Fitting a helical minibinder to a surface of mixed polarity

A protein surface that mixes exposed hydrocarbon with charged groups poses an awkward chemical problem. A binder gains by covering the nonpolar side chains, but any charge it shields from water needs a new partner. Our example is outer dynein arm-docking complex subunit 4-like isoform X1 from Pleuronectoidei, approached with a 69-residue minibinder. All structures and binding outcomes here come from computation, and none from experiment.

The target sequence, which may be one domain of the protein: MSSDEDCEGQRFCNLLTTGTQLYLKGEDEKAVENFTAALALNPDEKNRLVCRSRCYMRMGQFEKALRDAEASLKDDKTFCEGLYQKAEALFYMGELEYALMYYHRGHKLRPQMKDFKLGILKAQKDIINCINTGKTRSLSSTAV

The starting binder sequence: MSPRARRRARRPVRRAQRRARRALRRRARELIGAGVDPDERGRRLIALLDEKMQPAYDAYLAADEADDD

Backbone model:
């Protein structure tokens, strides 16, 4: 009985380690498979949801990345790594004002996490650029 | 949140987005015509964006946090 739990615990840890190594090597599809298997053993493990979200982001599957980010926030709305993944997914989906909203939220919760401030700046710049590209005259085309 | 419910919850923010972008276009033309330098124009446009979007952000985030299980 306890050996079965030990085997499951060891399998979970092996999947985490292997998935992380695959992610670092750039093998996102295989990393997703490993993180998905880990989540089958522990479905609400928020750090693995963030990990899988990052893989989906690199694969350009932004809707799946958003779904995992939202799941990571299910039990903790202040989980900043999940908030960041949600904002990133929204940003690359072109939902710039929604992304900006979540970057601001994360920045308020964890001001020392510079990723949120950088996200605010890039989302603001992209919104301004969208304004400029919709006209014959562009503010982003000025020499800065 | 279901895809349909997510689209509905986004509607006030999308209205604010459209209003903000129209206001930004108008303001950009005014600032260019007044000879405001590009860095100052950018700063003023960002401030206007934040002003126009803030109420919709506050309402959406409050609702999003209150509705989740």

The starting binder presents two helices. Helix 1 runs past the target's Tyr98 and Glu97 to Ile131. Helix 2 begins near the target's Ile127 and Ile128, crosses Met101 and Tyr102, and brings an acidic end to Lys77, Lys86 and Arg105. Each candidate is made from, and compared with, the parent sequence, meaning the best design so far.

The first candidate combines Y57F and D64E on helix 2, and the pair is predicted to be very helpful. Binder Tyr57 hydrogen bonds to the backbone of target Glu97 and lies against Glu97 and Met101. Phenylalanine gives up that bond but adds contact with target Leu100. Binder Glu64, one methylene longer than aspartate, keeps the salt bridge to target Lys86 and the hydrogen bond to Tyr102, and now also rests against that tyrosine. Closer packing at either position could explain the gain. Both substitutions enter the parent sequence.

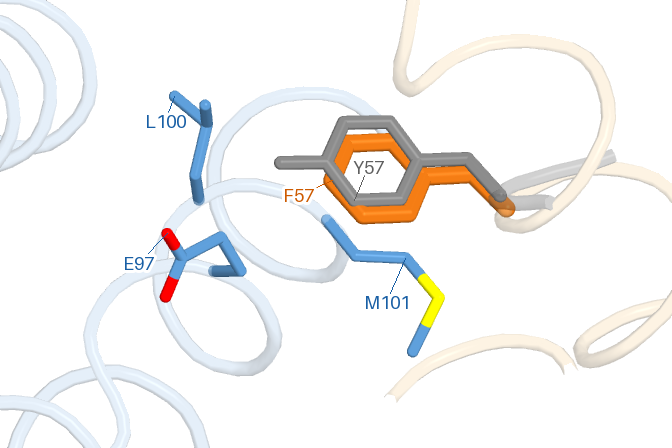
Y57F, with the old side chain in gray, the new one in orange, and target Glu97, Leu100 and Met101 in blue. In every panel, a dashed line is a polar contact in that particular model; only those that persist from model to model count as bonds in the text.

Pairing G42N with F57Y, both on helix 2, is predicted to be harmful. Binder Asn42 forms a hydrogen bond to target Asn132 that glycine lacks, while Tyr57 regains its backbone bond and loses target Leu100. Extra hydrogen bonds evidently do not guarantee improvement. This is consistent with a preference for phenylalanine at 57, although Asn42 may share the blame. Neither substitution is kept.

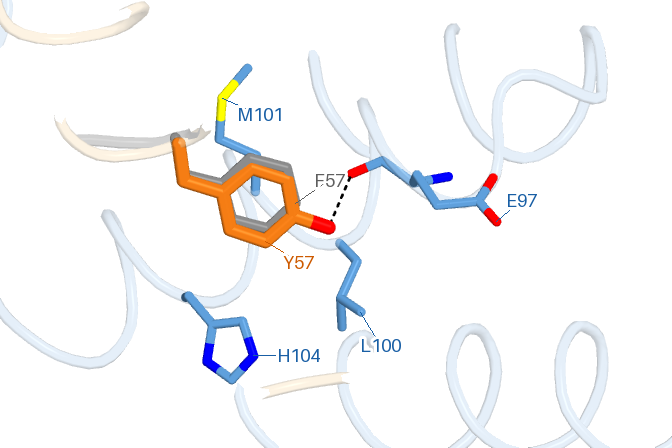
F57Y beside target Glu97, Leu100, Met101 and His104.

L49R, on helix 2, is predicted to be very harmful. Binder Leu49 sits among target Leu100, Gln124 and Ile127. Arginine retains only Ile127 of these and forms a salt bridge with target Glu97. The binder shifts, and its Gln17 and Arg21 lose their polar bonds to that same glutamate. The new charge seems to compete for an occupied partner while sacrificing nonpolar packing, and the parent keeps leucine.

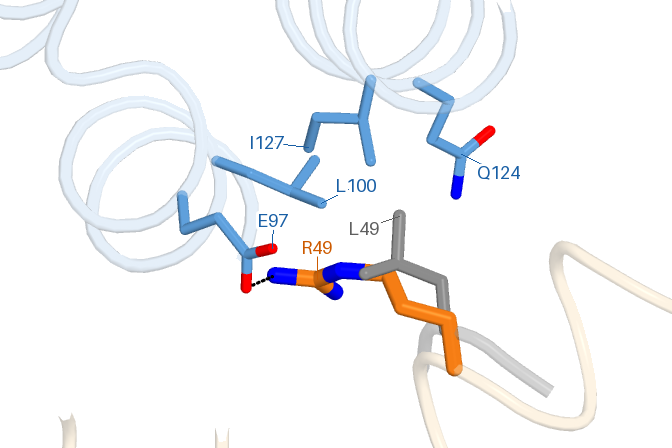
L49R among target Glu97, Leu100, Gln124 and Ile127.

At the same position, L49P is also predicted to be very harmful. The modelling finds no reliable arrangement of the complex, so there are no new contacts to interpret. Proline lacks both leucine's reach and a backbone amide hydrogen, and it probably disturbs helix 2. Leu49 stays.

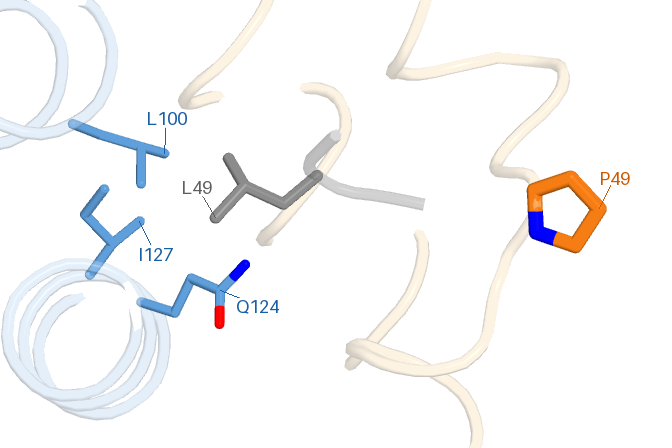
L49P, with the variant laid onto the earlier design's pose, near target Leu100, Gln124 and Ile127.

On helix 1, the substitution R10F is predicted to be strongly harmful. Both arginine and phenylalanine lie against target Tyr98. Elsewhere, binder Tyr60 loses its contact with that ring, while binder Arg6 gains a salt bridge to target Glu70. These modest changes do not readily explain so large a penalty. The parent retains Arg10.

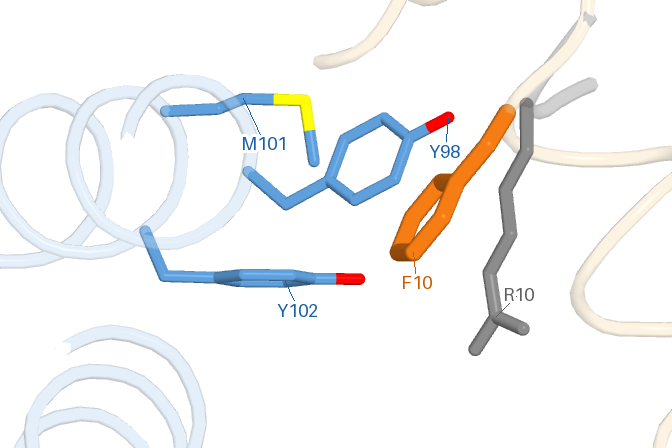
R10F, with the old binder laid onto the new pose, near target Tyr98, Met101 and Tyr102.

The next candidate carries E65D, near the end of helix 2, and is predicted to be helpful. Either acid forms a salt bridge with target Arg105, so the contacts alone do not explain the gain. Perhaps the shorter aspartate gives up less freedom of motion in making the same pair. Asp65 joins the parent sequence.

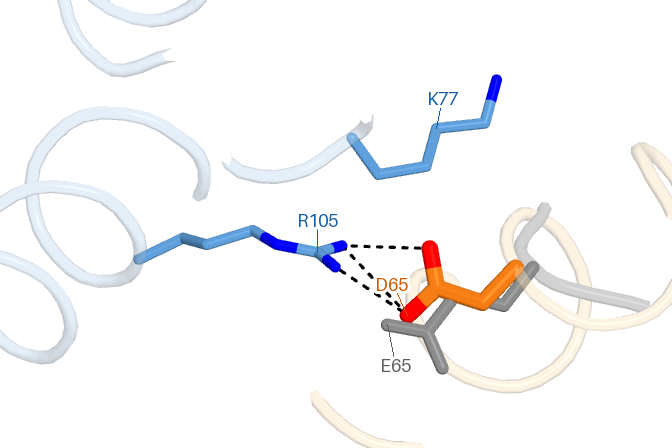
E65D with target Lys77 and Arg105.

Together, I46M and D65K on helix 2 are predicted to be very harmful. Binder Ile46 touches target Gln124, and methionine extends this to Ile127 and Ile128. Binder Lys65, however, has no lasting contact where aspartate pairs with target Arg105. The binder also shifts, and its Leu49 and Asp50 both lose target Gln124. Repulsion between lysine and arginine is a plausible cause, though methionine could also disturb the fit. Both are discarded.

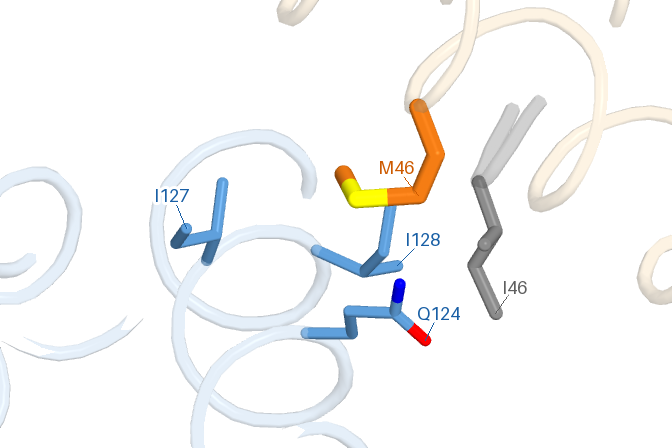
I46M alongside target Gln124, Ile127 and Ile128.

Another helix 2 pair, L45V and Q54D, is predicted to be strongly harmful. Valine still meets target Ile128, as leucine does, and aspartate loses only glutamine's glancing contact with target Lys108. Farther away, binder Leu24 leaves target Ile128, and binder Asp68 loses its salt bridge to target Lys77. Thinner coverage of Ile128 may matter, but the two substitutions cannot be separated. The parent is unchanged.

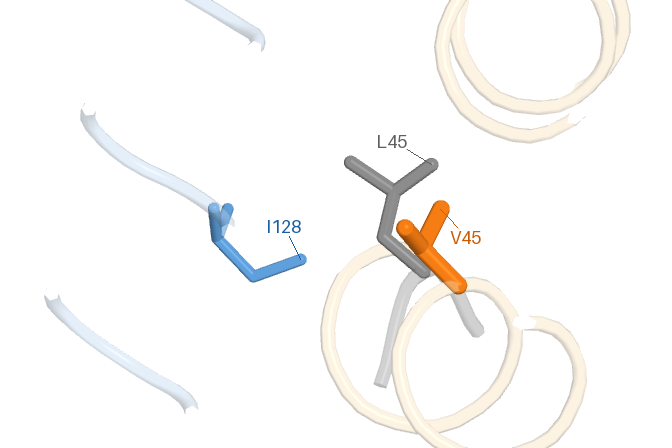
L45V next to target Ile128.

The candidate with L61N and E64A, late in helix 2, is predicted to be very harmful. Binder Leu61 spans target Met101, Tyr102 and Arg105, whereas asparagine offers only a hydrogen bond to Arg105. Alanine at 64 merely brushes that arginine, abandoning glutamate's bonds to target Lys86 and Tyr102. Uncovering Tyr102 at both positions probably contributes to the penalty, and neither change is carried forward.

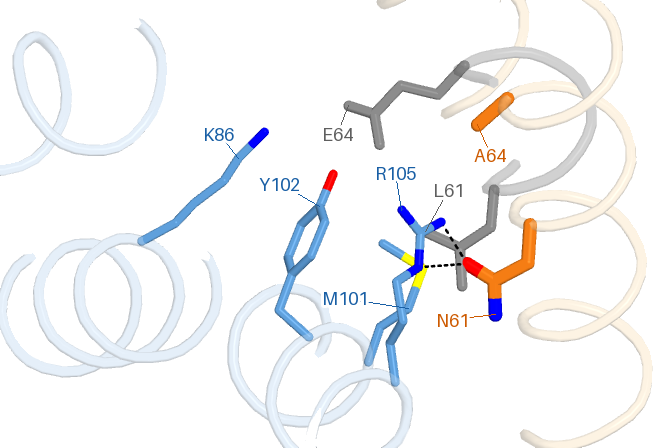
L61N and E64A with target Lys86, Met101, Tyr102 and Arg105.

Combining V13F on helix 1 with G42D on helix 2 is predicted to be helpful. Binder Val13 touches target Tyr98, and the larger phenylalanine reaches Glu97 as well. Binder Asp42 adds a hydrogen bond to target Asn132. Meanwhile binder Ile46 gains target Ile128, and Phe57 exchanges target Glu97 for His104. Either substitution may be responsible, though the earlier Asn42 candidate shows that a bond to Asn132 does not ensure a gain. Both pass into the parent sequence.

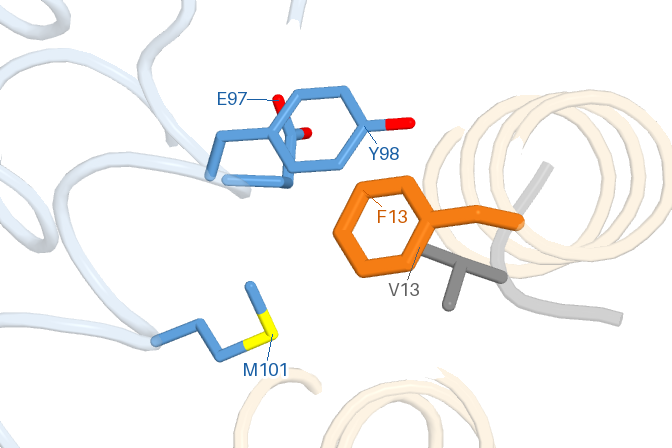
V13F near target Glu97, Tyr98 and Met101.

Q17W, on helix 1, is predicted to be harmless, leaving the design about level with its parent. Tryptophan loses glutamine's hydrogen bond to target Glu97 but still lies against it and reaches Ile127. Binder Arg21 and Met53 also lose their contacts with Glu97. Added nonpolar surface appears to offset these losses. With no net gain, Gln17 remains.

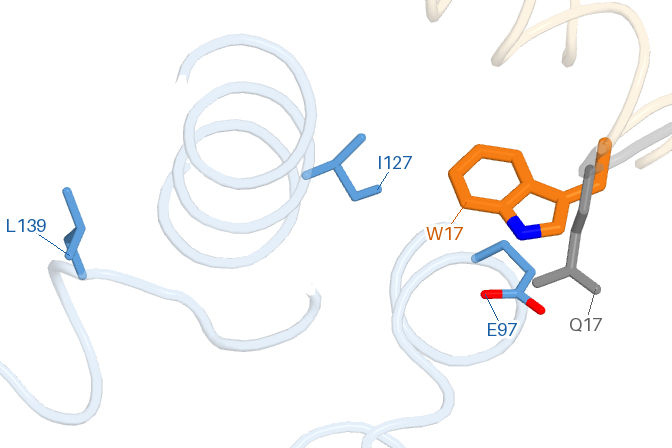
Q17W with target Glu97, Ile127 and Leu139.

Introducing M53G and D68N into helix 2 is predicted to be very harmful. Binder Met53 rests against target Glu97 and binder Asp68 against target Lys77. Neither replacement holds a contact, and the binder adopts a different pose. Glycine removes a side chain and tends to loosen a helix, making it a reasonable suspect, but the lost charge at 68 may also count. The candidate is set aside.

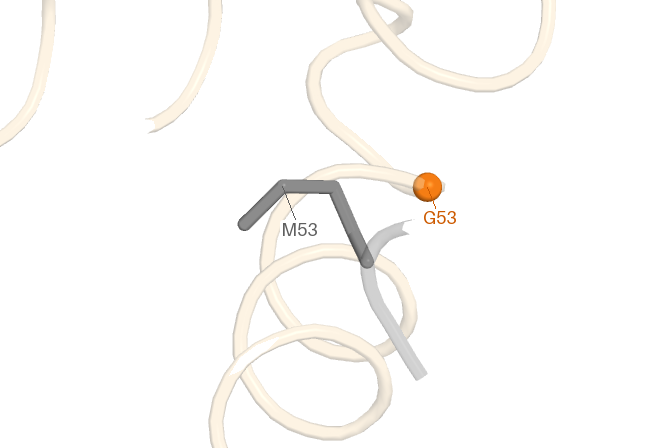
M53G, with the old binder laid onto the new pose and no target residue close enough to draw.

The helix 2 substitution E64W is predicted to be harmless, with essentially no change in standing. Glutamate's bonds to target Lys86 and Tyr102 disappear. Tryptophan instead spreads over target Leu73, Lys77, Leu83, Tyr102 and Arg105 and makes a backbone hydrogen bond with Lys77, which binder Asp68 no longer touches. Broad packing can apparently stand in for the salt bridge here. The parent keeps Glu64.

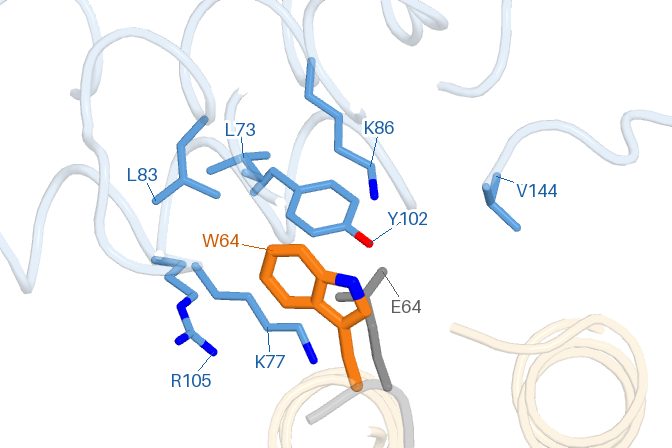
E64W among target Leu73, Lys77, Leu83, Lys86, Tyr102 and Arg105.

Reversing a charge on helix 1 with R25D is likewise predicted to be harmless and roughly neutral. Binder Arg25 leans on target Ile131, which aspartate only grazes. Since the arginine has no salt bridge to the target, and binder Arg21 and Leu24 also cover Ile131, its contribution may be small. The substitution is not adopted.

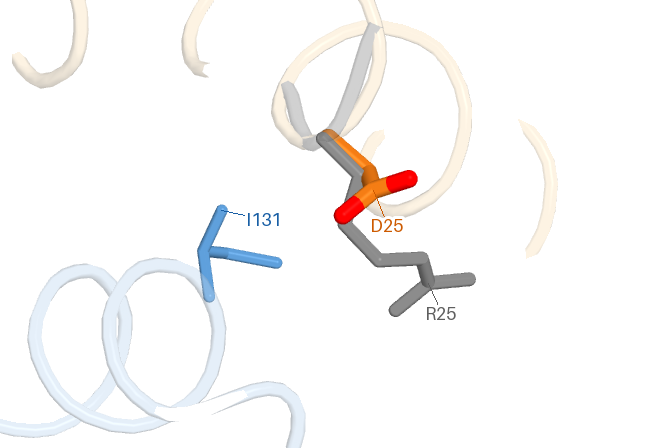
R25D beside target Ile131.

A candidate bearing D50P and E64M on helix 2 is predicted to be strongly harmful. Proline removes binder Asp50's hydrogen bond to target Gln124, and neighbouring Leu49 loses target Leu100, perhaps through distortion of the helix. Methionine forfeits the bonds to target Lys86 and Tyr102 and, unlike tryptophan, finds no stable contact in return. Either change could be costly, and both are dropped.

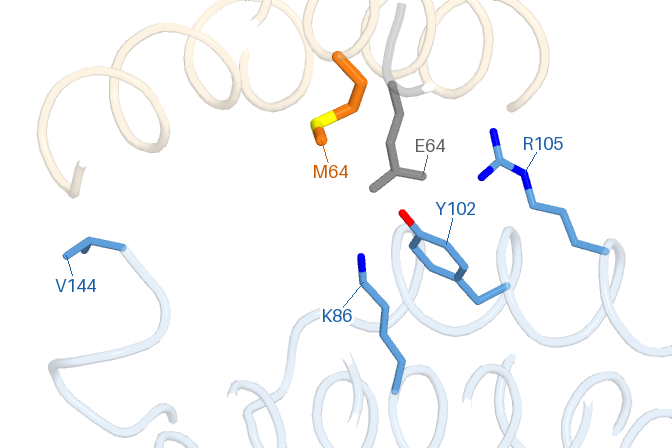
E64M with target Lys86, Tyr102, Arg105 and Val144.

On helix 1, R14V is predicted to be harmless, making little difference either way. Binder Arg14 lies against target Leu139 and hydrogen bonds to its backbone, while valine only skims target Tyr98. Leu139 belongs to a loop near the end of the target sequence, whose likely mobility may limit the value of holding it. The parent sequence stands.

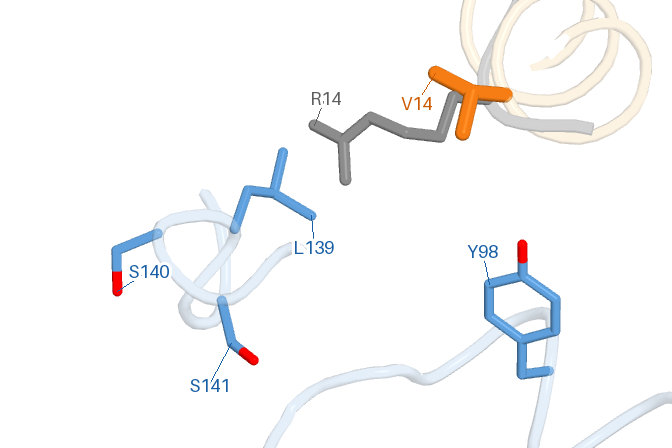
R14V near target Tyr98, Leu139, Ser140 and Ser141.

The best design overall carries V13F, G42D, Y57F, D64E and E65D. It is predicted to be far better than the start, and its interface is modelled with confidence.

Its sequence is: MSPRARRRARRPFRRAQRRARRALRRRARELIGAGVDPDERDRRLIALLDEKMQPAFDAYLAAEDADDD

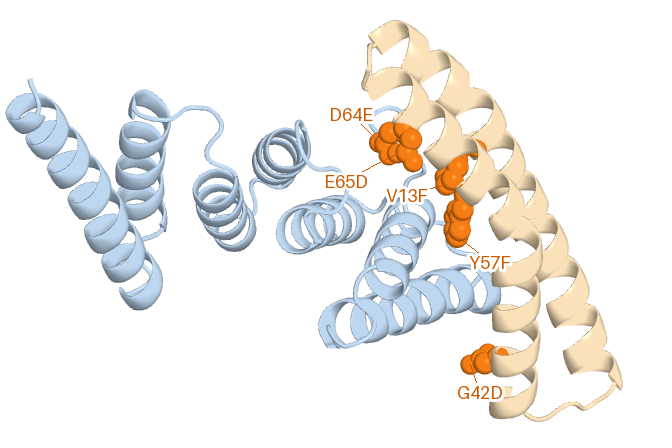
The whole final complex, with the target in pale blue, the binder in pale orange, and side chains that differ from the start as orange spheres.

For this target, the predictions favor a nonpolar stripe along binder helix 2. Leu45, Ile46 and Leu49 cover the region around target Ile127 and Ile128, while Met53, Phe57, Tyr60 and Leu61 follow the target helix from Glu97 to Arg105. Within that stripe only Leu49 is tested alone, so its case is the firmest. On binder helix 1, they favor arginine over phenylalanine at 10, and the best design places Phe13 against target Tyr98, with Gln17 and Arg21 as polar partners for target Glu97. Binder positions 14, 17 and 25 each tolerate the replacement tried.

Around the stripe, the predictions favor a short acid at binder position 65 facing target Arg105, and either glutamate or a broadly packing tryptophan at 64. Binder Asp42 and Asp50 supply hydrogen bonds to target Asn132 and Gln124, though their separate worth is unknown. The changes to avoid, several of them seen only in pairs, are proline or glycine in the middle of helix 2, positive charge at 49 or 65, and smaller or more polar replacements for the stripe's leucines.